# Reshaping a nanobody against a Bdellovibrionales nucleotidyltransferase domain

The nanobody covered a patch made of a short helical stretch, the loop following it, and neighbouring segments that mixed polar and hydrophobic side chains. This surface belonged to a polymerase beta nucleotidyltransferase domain-containing protein from unclassified Bdellovibrionales. Nothing was measured: all structures and outcomes were computed.

Target sequence: MKTIYLNDAQKKIVLEILTRHFPNQKYFIFGSRATGKKLKPFSDLDIAIQSTTRLNDPSLAKASEDFSASDLPFKVDLVDLDSISPEFISNIKSDLILLTETTPTNPSR

Starting nanobody: QVQLVESGGGLVQAGGSLRLSCAASGYTGSILWRGWFRQAPGKEREGVAAMSRRRDEILYADSVKGRFTISRDKGKNTVYLQMDSLKPEDTATYYCAAKLPRSRREAFSQWGQGTQVTVSS

Co-folded model of the target and the binder:
Amino acid sequence: MKTIYLNDAQKKIVLEILTRHFPNQKYFIFGSRATGKKLKPFSDLDIAIQSTTRLNDPSLAKASEDFSASDLPFKVDLVDLDSISPEFISNIKSDLILLTETTPTNPSR
Amino acid sequence: QVQLVESGGGLVQAGGSLRLSCAASGYTGSILWRGWFRQAPGKEREGVAAMSRRRDEILYADSVKGRFTISRDKGKNTVYLQMDSLKPEDTATYYCAAKLPRSRREAFSQWGQGTQVTVSS
Repeated sequence: MKTIYLNDAQKKIVLEILTRHFPNQKYFIFGSRATGKKLKPFSDLDIAIQSTTRLNDPSLAKASEDFSASDLPFKVDLVDLDSISPEFISNIKSDLILLTETTPTNPSR
Repeated sequence: QVQLVESGGGLVQAGGSLRLSCAASGYTGSILWRGWFRQAPGKEREGVAAMSRRRDEILYADSVKGRFTISRDKGKNTVYLQMDSLKPEDTATYYCAAKLPRSRREAFSQWGQGTQVTVSS
């Protein structure tokens, strides 16, 4: 099972916000906190959200406000997996790590 | 409203030490994180160290780990950055910054004026 580069407290905050705004959806980590490459303590957290239902405009902006107000020391970037280009998807798909309560964490160095 | 004031910058020779202070005033109880960022001319601003209100979470950039120590006073109004074993590449303007609960576009939204640290070889 691939690990994500967050500590347990950070993962808990992230899941709390995601499940509040995007209930019953899948969430994936990608970027430096998924790969560990060029990871810095203040690196952004990149999250892709896969919607299973057609919503009229899921409010990524409201979730981003909650992330900004949270006890996370880095920016969280959200993308809707269904609205990005196929080229973008192909570039990140091997790096996607499903984020659940059981996803192992590596608090990094 | 929160205001941050840095002090303690200066000119020091390589291998030397400096201690930066960041005093906070205003609604300081709302602060979630306080930290230090730095920017050298022509470079992007980078995070150096940060401390949460919970004392068991401290972050350091890899380039300063083991040399810099972030701490706070008992009253929690002042955060310090002890900088030891200074190198010329540590030369930069150092900014105190705070994360508040309603930050919009950036994780850290409140910034001090900056204090210059110059490390000569």

Residues are numbered sequentially along each chain, without an antibody numbering scheme. All substitutions were in the nanobody, and each mutant was compared with the baseline, the best design up to that point.

## K99R and A107V

The K99R/A107V mutant ranked lower than the starting design. In CDR3, Lys99 had hydrogen-bonded to the target backbone at Ser68, Ser70 and Leu72, while Ala107 had rested against target Phe74. Both replacements were larger, but without a reliable pose neither could be singled out.

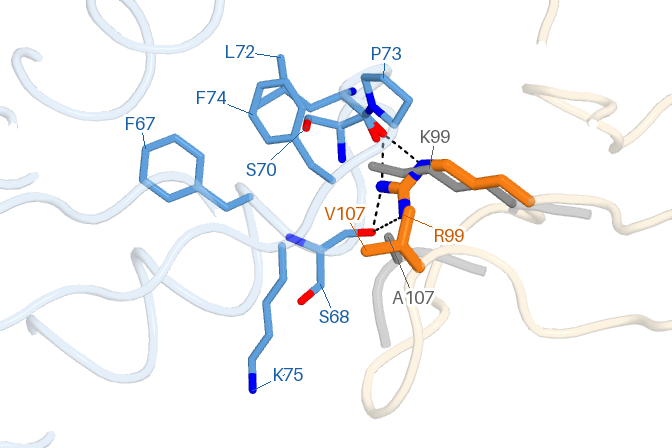
K99R and A107V near target Ser68, Leu72 and Phe74, with old side chains gray, new ones orange and target residues blue. Here and below, any dashes link polar atoms that lie close in one sampled model; the text follows the consensus of the predictions, so the two can differ.

## R54Y, K99H and S103L

Combining R54Y, K99H and S103L was predicted to destabilize the complex. Arg54 in CDR2 had only grazed the target, whereas the backbone of Ser103 had bonded to target Ser68. The mutant's placement was uncertain; histidine may have been too short to reproduce the bonds of Lys99.

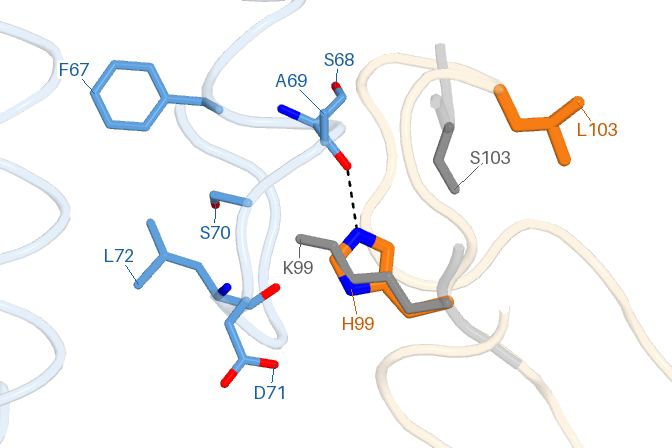
K99H and S103L beside target Ser68, Ser70 and Leu72.

## G29S, K99R and R102Y

With G29S, K99R and R102Y, the design ranked higher and became the baseline. Arg99 kept the lysine's backbone bonds, added one to target Phe67, and packed against Pro73 as well as Leu72. A guanidinium group can donate hydrogen bonds in several directions, which suits clustered carbonyls.

Arg102 had merely brushed target Ala69, but Tyr102 lay against Glu65 and Ala69 and made a backbone-to-backbone bond with Ser68. Position 29 in CDR1 stayed out of steady contact. Elsewhere, nanobody Lys65 gained a bond to the backbone of target Ser108, and nanobody Phe108 lost its packing against target Pro73. Credit could not be divided, although the result cast suspicion on Val107 in the first mutant.

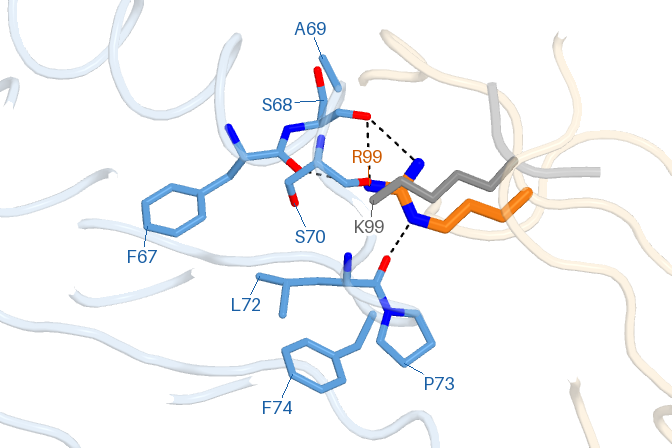
K99R among target Phe67, Ser68, Ser70, Leu72 and Pro73.

## L32F and Y102V

L32F with Y102V ranked far lower. Leu32 in CDR1 had skimmed target residues 68 to 71, and Tyr102 had covered Glu65 and Ala69. No dependable arrangement emerged, leaving crowding by phenylalanine and loss of the tyrosine ring as possible causes.

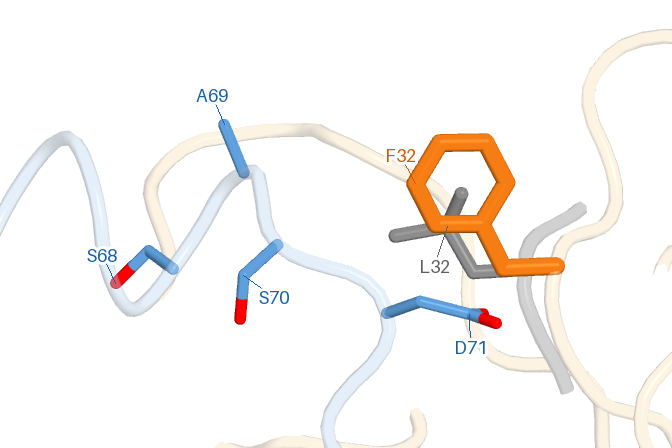
L32F alongside target Ser68 through Asp71.

## P101F and Y102R

A lower rank followed P101F and Y102R. Pro101 and Tyr102 had both packed against target Ala69, and the mutant could not be placed with confidence. Losing the proline may have loosened CDR3 just as the neighbouring ring was removed.

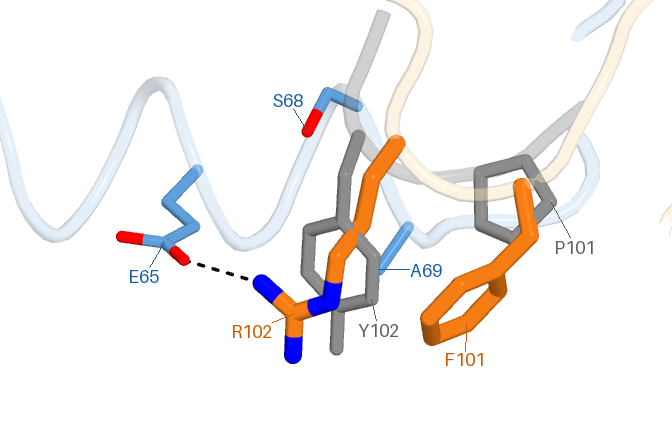
P101F and Y102R facing target Glu65, Ser68 and Ala69.

## L59W, R105E and A107I

L59W, R105E and A107I were together predicted to destabilize the complex greatly. Leu59 in CDR2 had packed against target Pro73 and Ala107 against Phe74, while Arg105 had hardly touched Lys75. The pose was unresolved, but enlarging two side chains already in contact could have overfilled the interface.

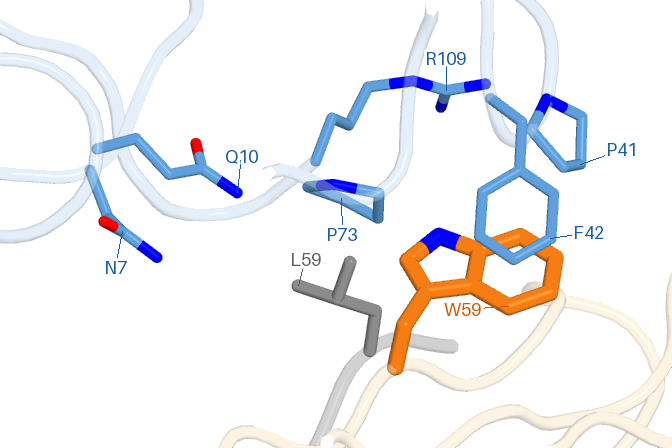
L59W near target Pro41, Phe42 and Pro73.

## A50L and R99Y

The A50L/R99Y mutant ranked far below the baseline and had no convincing pose. Ala50 in CDR2 had sat against target Phe42, perhaps with little room to spare. Tyrosine's single hydroxyl was also unlikely to replace the bonds between Arg99 and the target backbone.

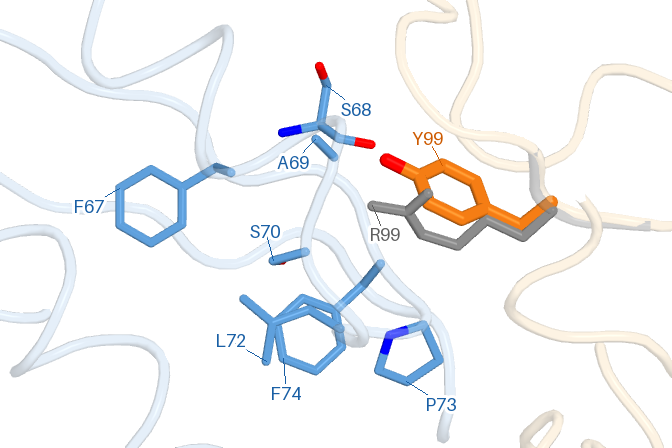
R99Y, laid onto the baseline pose, near target Phe67, Ser68, Ser70 and Leu72.

## R54K and A107D

R54K paired with A107D also ranked far lower, with the binding geometry left uncertain. The first was a conservative exchange at the edge of target Asp71. The second put a carboxylate where a methyl group had met target Phe74, making the cost of burying a charge the likelier explanation.

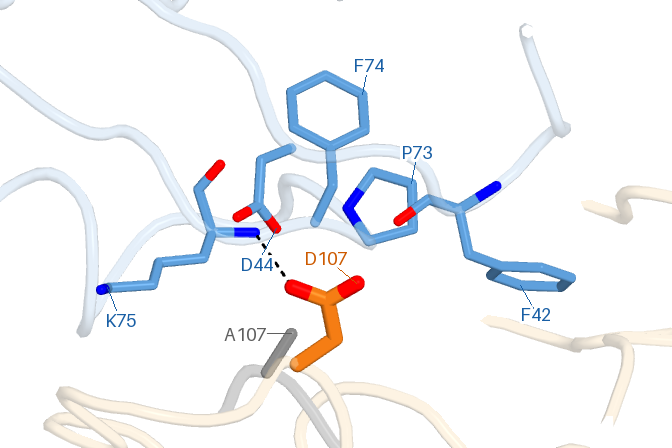
A107D beside target Phe42, Pro73 and Phe74.

## P101A and Y102D

Strong destabilization was predicted for P101A with Y102D. Although no trustworthy pose was obtained, both substitutions trimmed side chains that had covered target Ala69. Asp102 might additionally have been repelled by target Glu65.

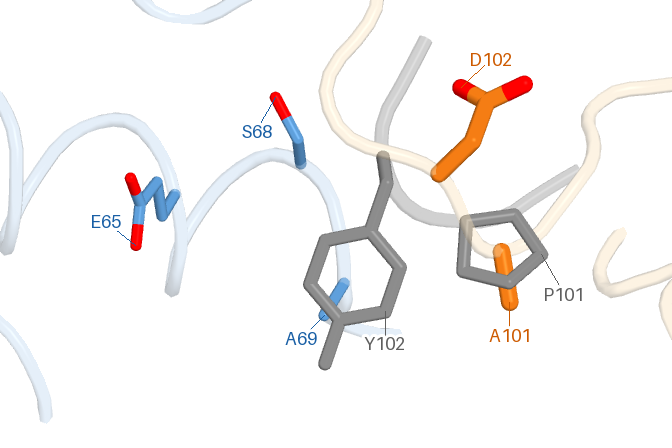
P101A and Y102D opposite target Glu65, Ser68 and Ala69.

## P101G and R104H

P101G and R104H sent the design far down the ranking. Pro101 had packed against target Ala69, and Arg104 had formed a salt bridge with Glu65. The new contacts could not be established, but glycine is much more flexible than proline, and histidine is shorter than arginine and mostly uncharged.

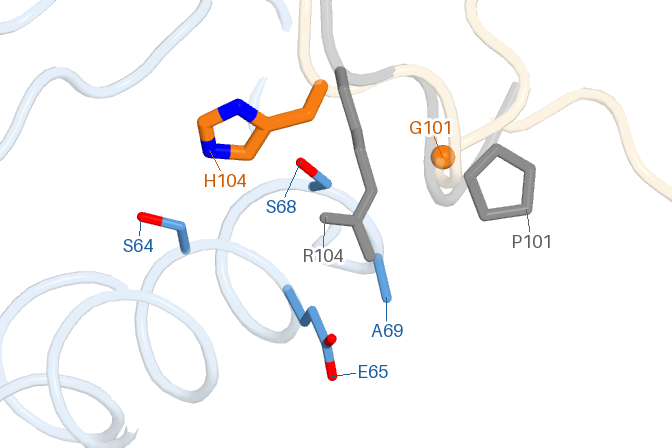
P101G and R104H near target Glu65 and Ala69.

## L59F and L100I

The mutant carrying L59F and L100I ranked lower and lacked a well-defined placement. Leu100 in CDR3 had only brushed target Ser68, while Leu59 had packed against Pro73. As with tryptophan earlier, an aromatic ring at position 59 may have fitted poorly, though neither was tested alone.

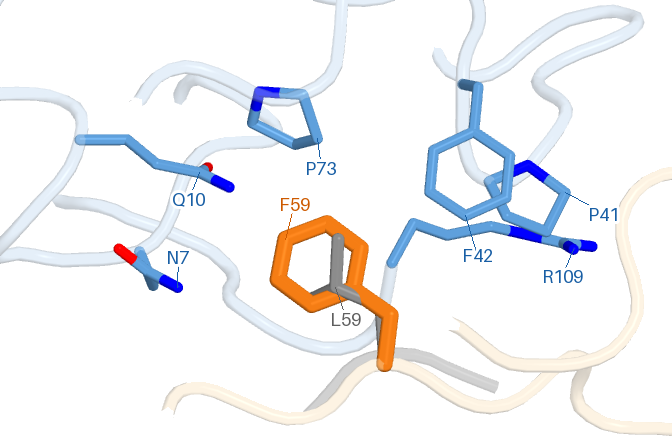
L59F next to target Phe42 and Pro73.

## R54K and R105G

R54K with R105G was predicted to stabilize the complex, and both were carried forward. Lys54 gave up the arginine's faint contact with target Asp71, and position 105 still just touched Lys75. These contacts did not explain the gain, although removing a positive charge near that lysine may have helped. The result also pointed to Asp107 as the problem in the earlier R54K mutant.

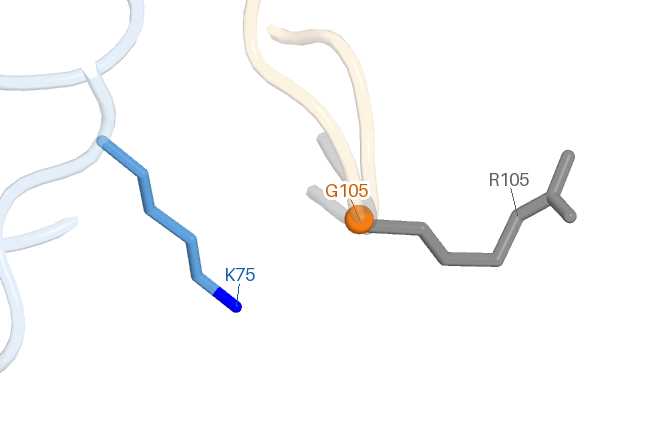
R105G near target Lys75.

## Y102R and G105L

Introducing Y102R and G105L lowered the rank. Arg102 retained the backbone-to-backbone bond with target Ser68 but lost the tyrosine's other bond to that residue and its packing against Glu65 and Ala69. Leu105, like glycine, scarcely reached target Lys75, so the missing ring seemed the more probable cause.

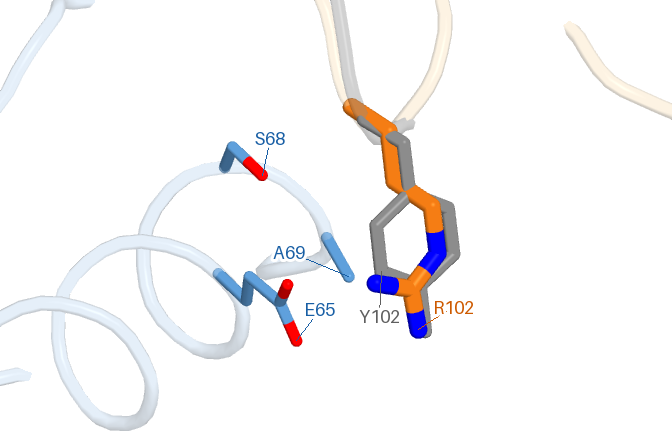
Y102R against target Glu65, Ser68 and Ala69.

## A50L and E57L

A large destabilization was predicted for A50L and E57L, and no pose could be trusted. In CDR2, Glu57 had hydrogen-bonded to target Asn7, which a leucine side chain cannot do. Leu50 may again have crowded target Phe42.

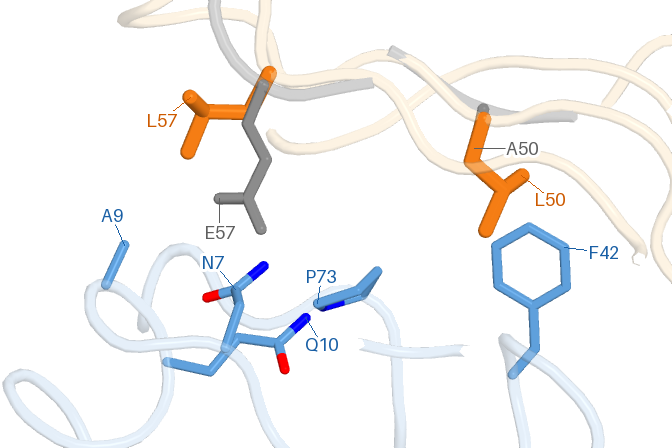
A50L and E57L, laid onto the baseline pose, near target Asn7 and Phe42.

## E57Y and S103Q

The E57Y/S103Q mutant ranked below the baseline. Tyr57 traded the hydrogen bond to target Asn7 for packing against Ala9, while Gln103 preserved the backbone bond to Ser68. Nanobody Leu32 gained contact with target Ala69, but Trp33 lost a bond to Asp71 and Tyr102 its backbone pairing with Ser68. The new packing apparently did not repay the lost hydrogen bonds.

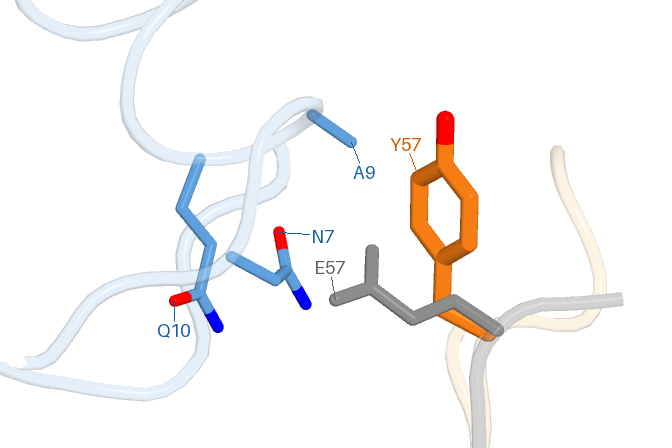
E57Y beside target Asn7, Ala9 and Gln10.

## R34M and R55S

R34M and R55S raised the rank, giving a new baseline. In CDR2, the salt bridge from Arg55 to target Asp71 became a hydrogen bond from Ser55, and nanobody Ser52 also bonded to Asp71. Small hydroxyl groups may have fitted around this carboxylate better than a long arginine.

Position 34 in CDR1 made no steady target contact before or after, though an indirect effect remained possible. The gain came despite nanobody Phe37 losing its packing against target Phe42, and Tyr102 its backbone pairing with Ser68.

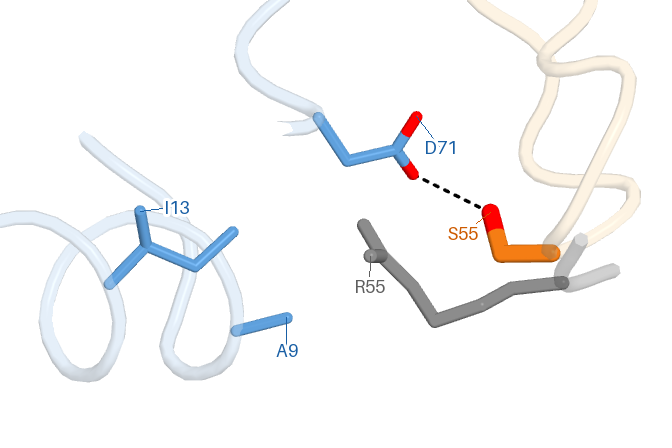
R55S near target Ala9, Ile13 and Asp71.

## D56G, P101L and S103P

With D56G, P101L and S103P, the design ranked far lower. Position 56 in CDR2 remained without steady contact, and Leu101 still packed against target Ala69. Pro103, which has no backbone NH, touched target Ser68 but lost the serine's hydrogen bond to it. Tyr102 also lost its bond to Ser68 and its packing against Glu65.

New contacts from nanobody Trp33, Phe37 and Glu44 to target Leu72, Phe42 and Lys40, respectively, did not compensate. Moving the proline had probably distorted CDR3.

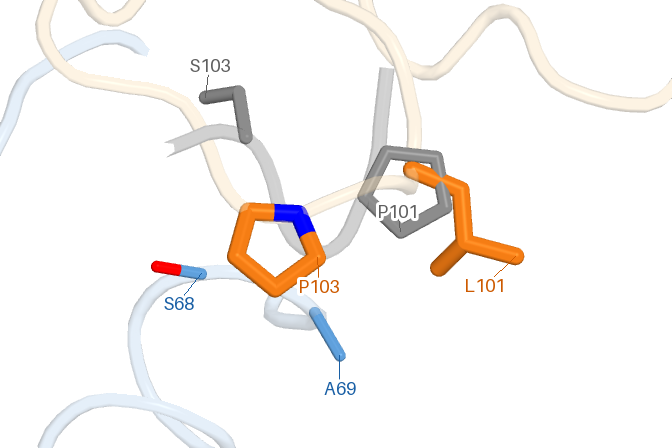
P101L and S103P beside target Ser68 and Ala69.

## The resulting design

The best design overall was the R34M/R55S mutant, which also carried G29S, R54K, K99R, R102Y and R105G. It ranked far above the start, and its interface was predicted with confidence.

Final nanobody: QVQLVESGGGLVQAGGSLRLSCAASGYTSSILWMGWFRQAPGKEREGVAAMSRKSDEILYADSVKGRFTISRDKGKNTVYLQMDSLKPEDTATYYCAARLPYSRGEAFSQWGQGTQVTVSS

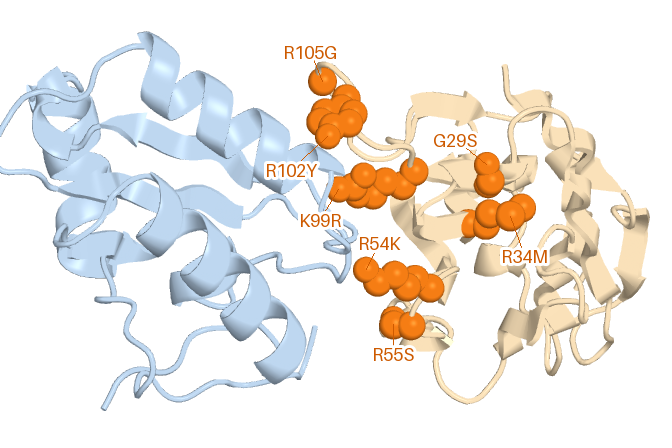
The final complex, with the target pale blue, the nanobody pale orange and side chains that differ from the start shown as orange spheres.

## What this target wants from a binder

The predictions favored hydrogen-bond donors directed at the target's helix end and following loop. Arg99 engaged the backbone of target Phe67, Ser68, Ser70 and Leu72, while Trp33, Ser52 and Ser55 surrounded target Asp71. Pro101 and aromatic Tyr102 covered the helix around target Ala69, and the backbone at nanobody positions 102 and 103 bonded to target Ser68. Polar Glu57 reached target Asn7.

The hydrophobic patch of target Phe42, Pro73 and Phe74 was best served by the existing nonpolar side chains: small alanines at nanobody positions 50 and 107, leucine at 59 and phenylalanine at 108.

Since substitutions always came in groups, the cautions apply to combinations. The predictions disfavored mutants with extra bulk at 50, 59 or 107, a charge at 107, a ring at 99, proline at 103, or the loss of Glu57, Pro101 or Tyr102.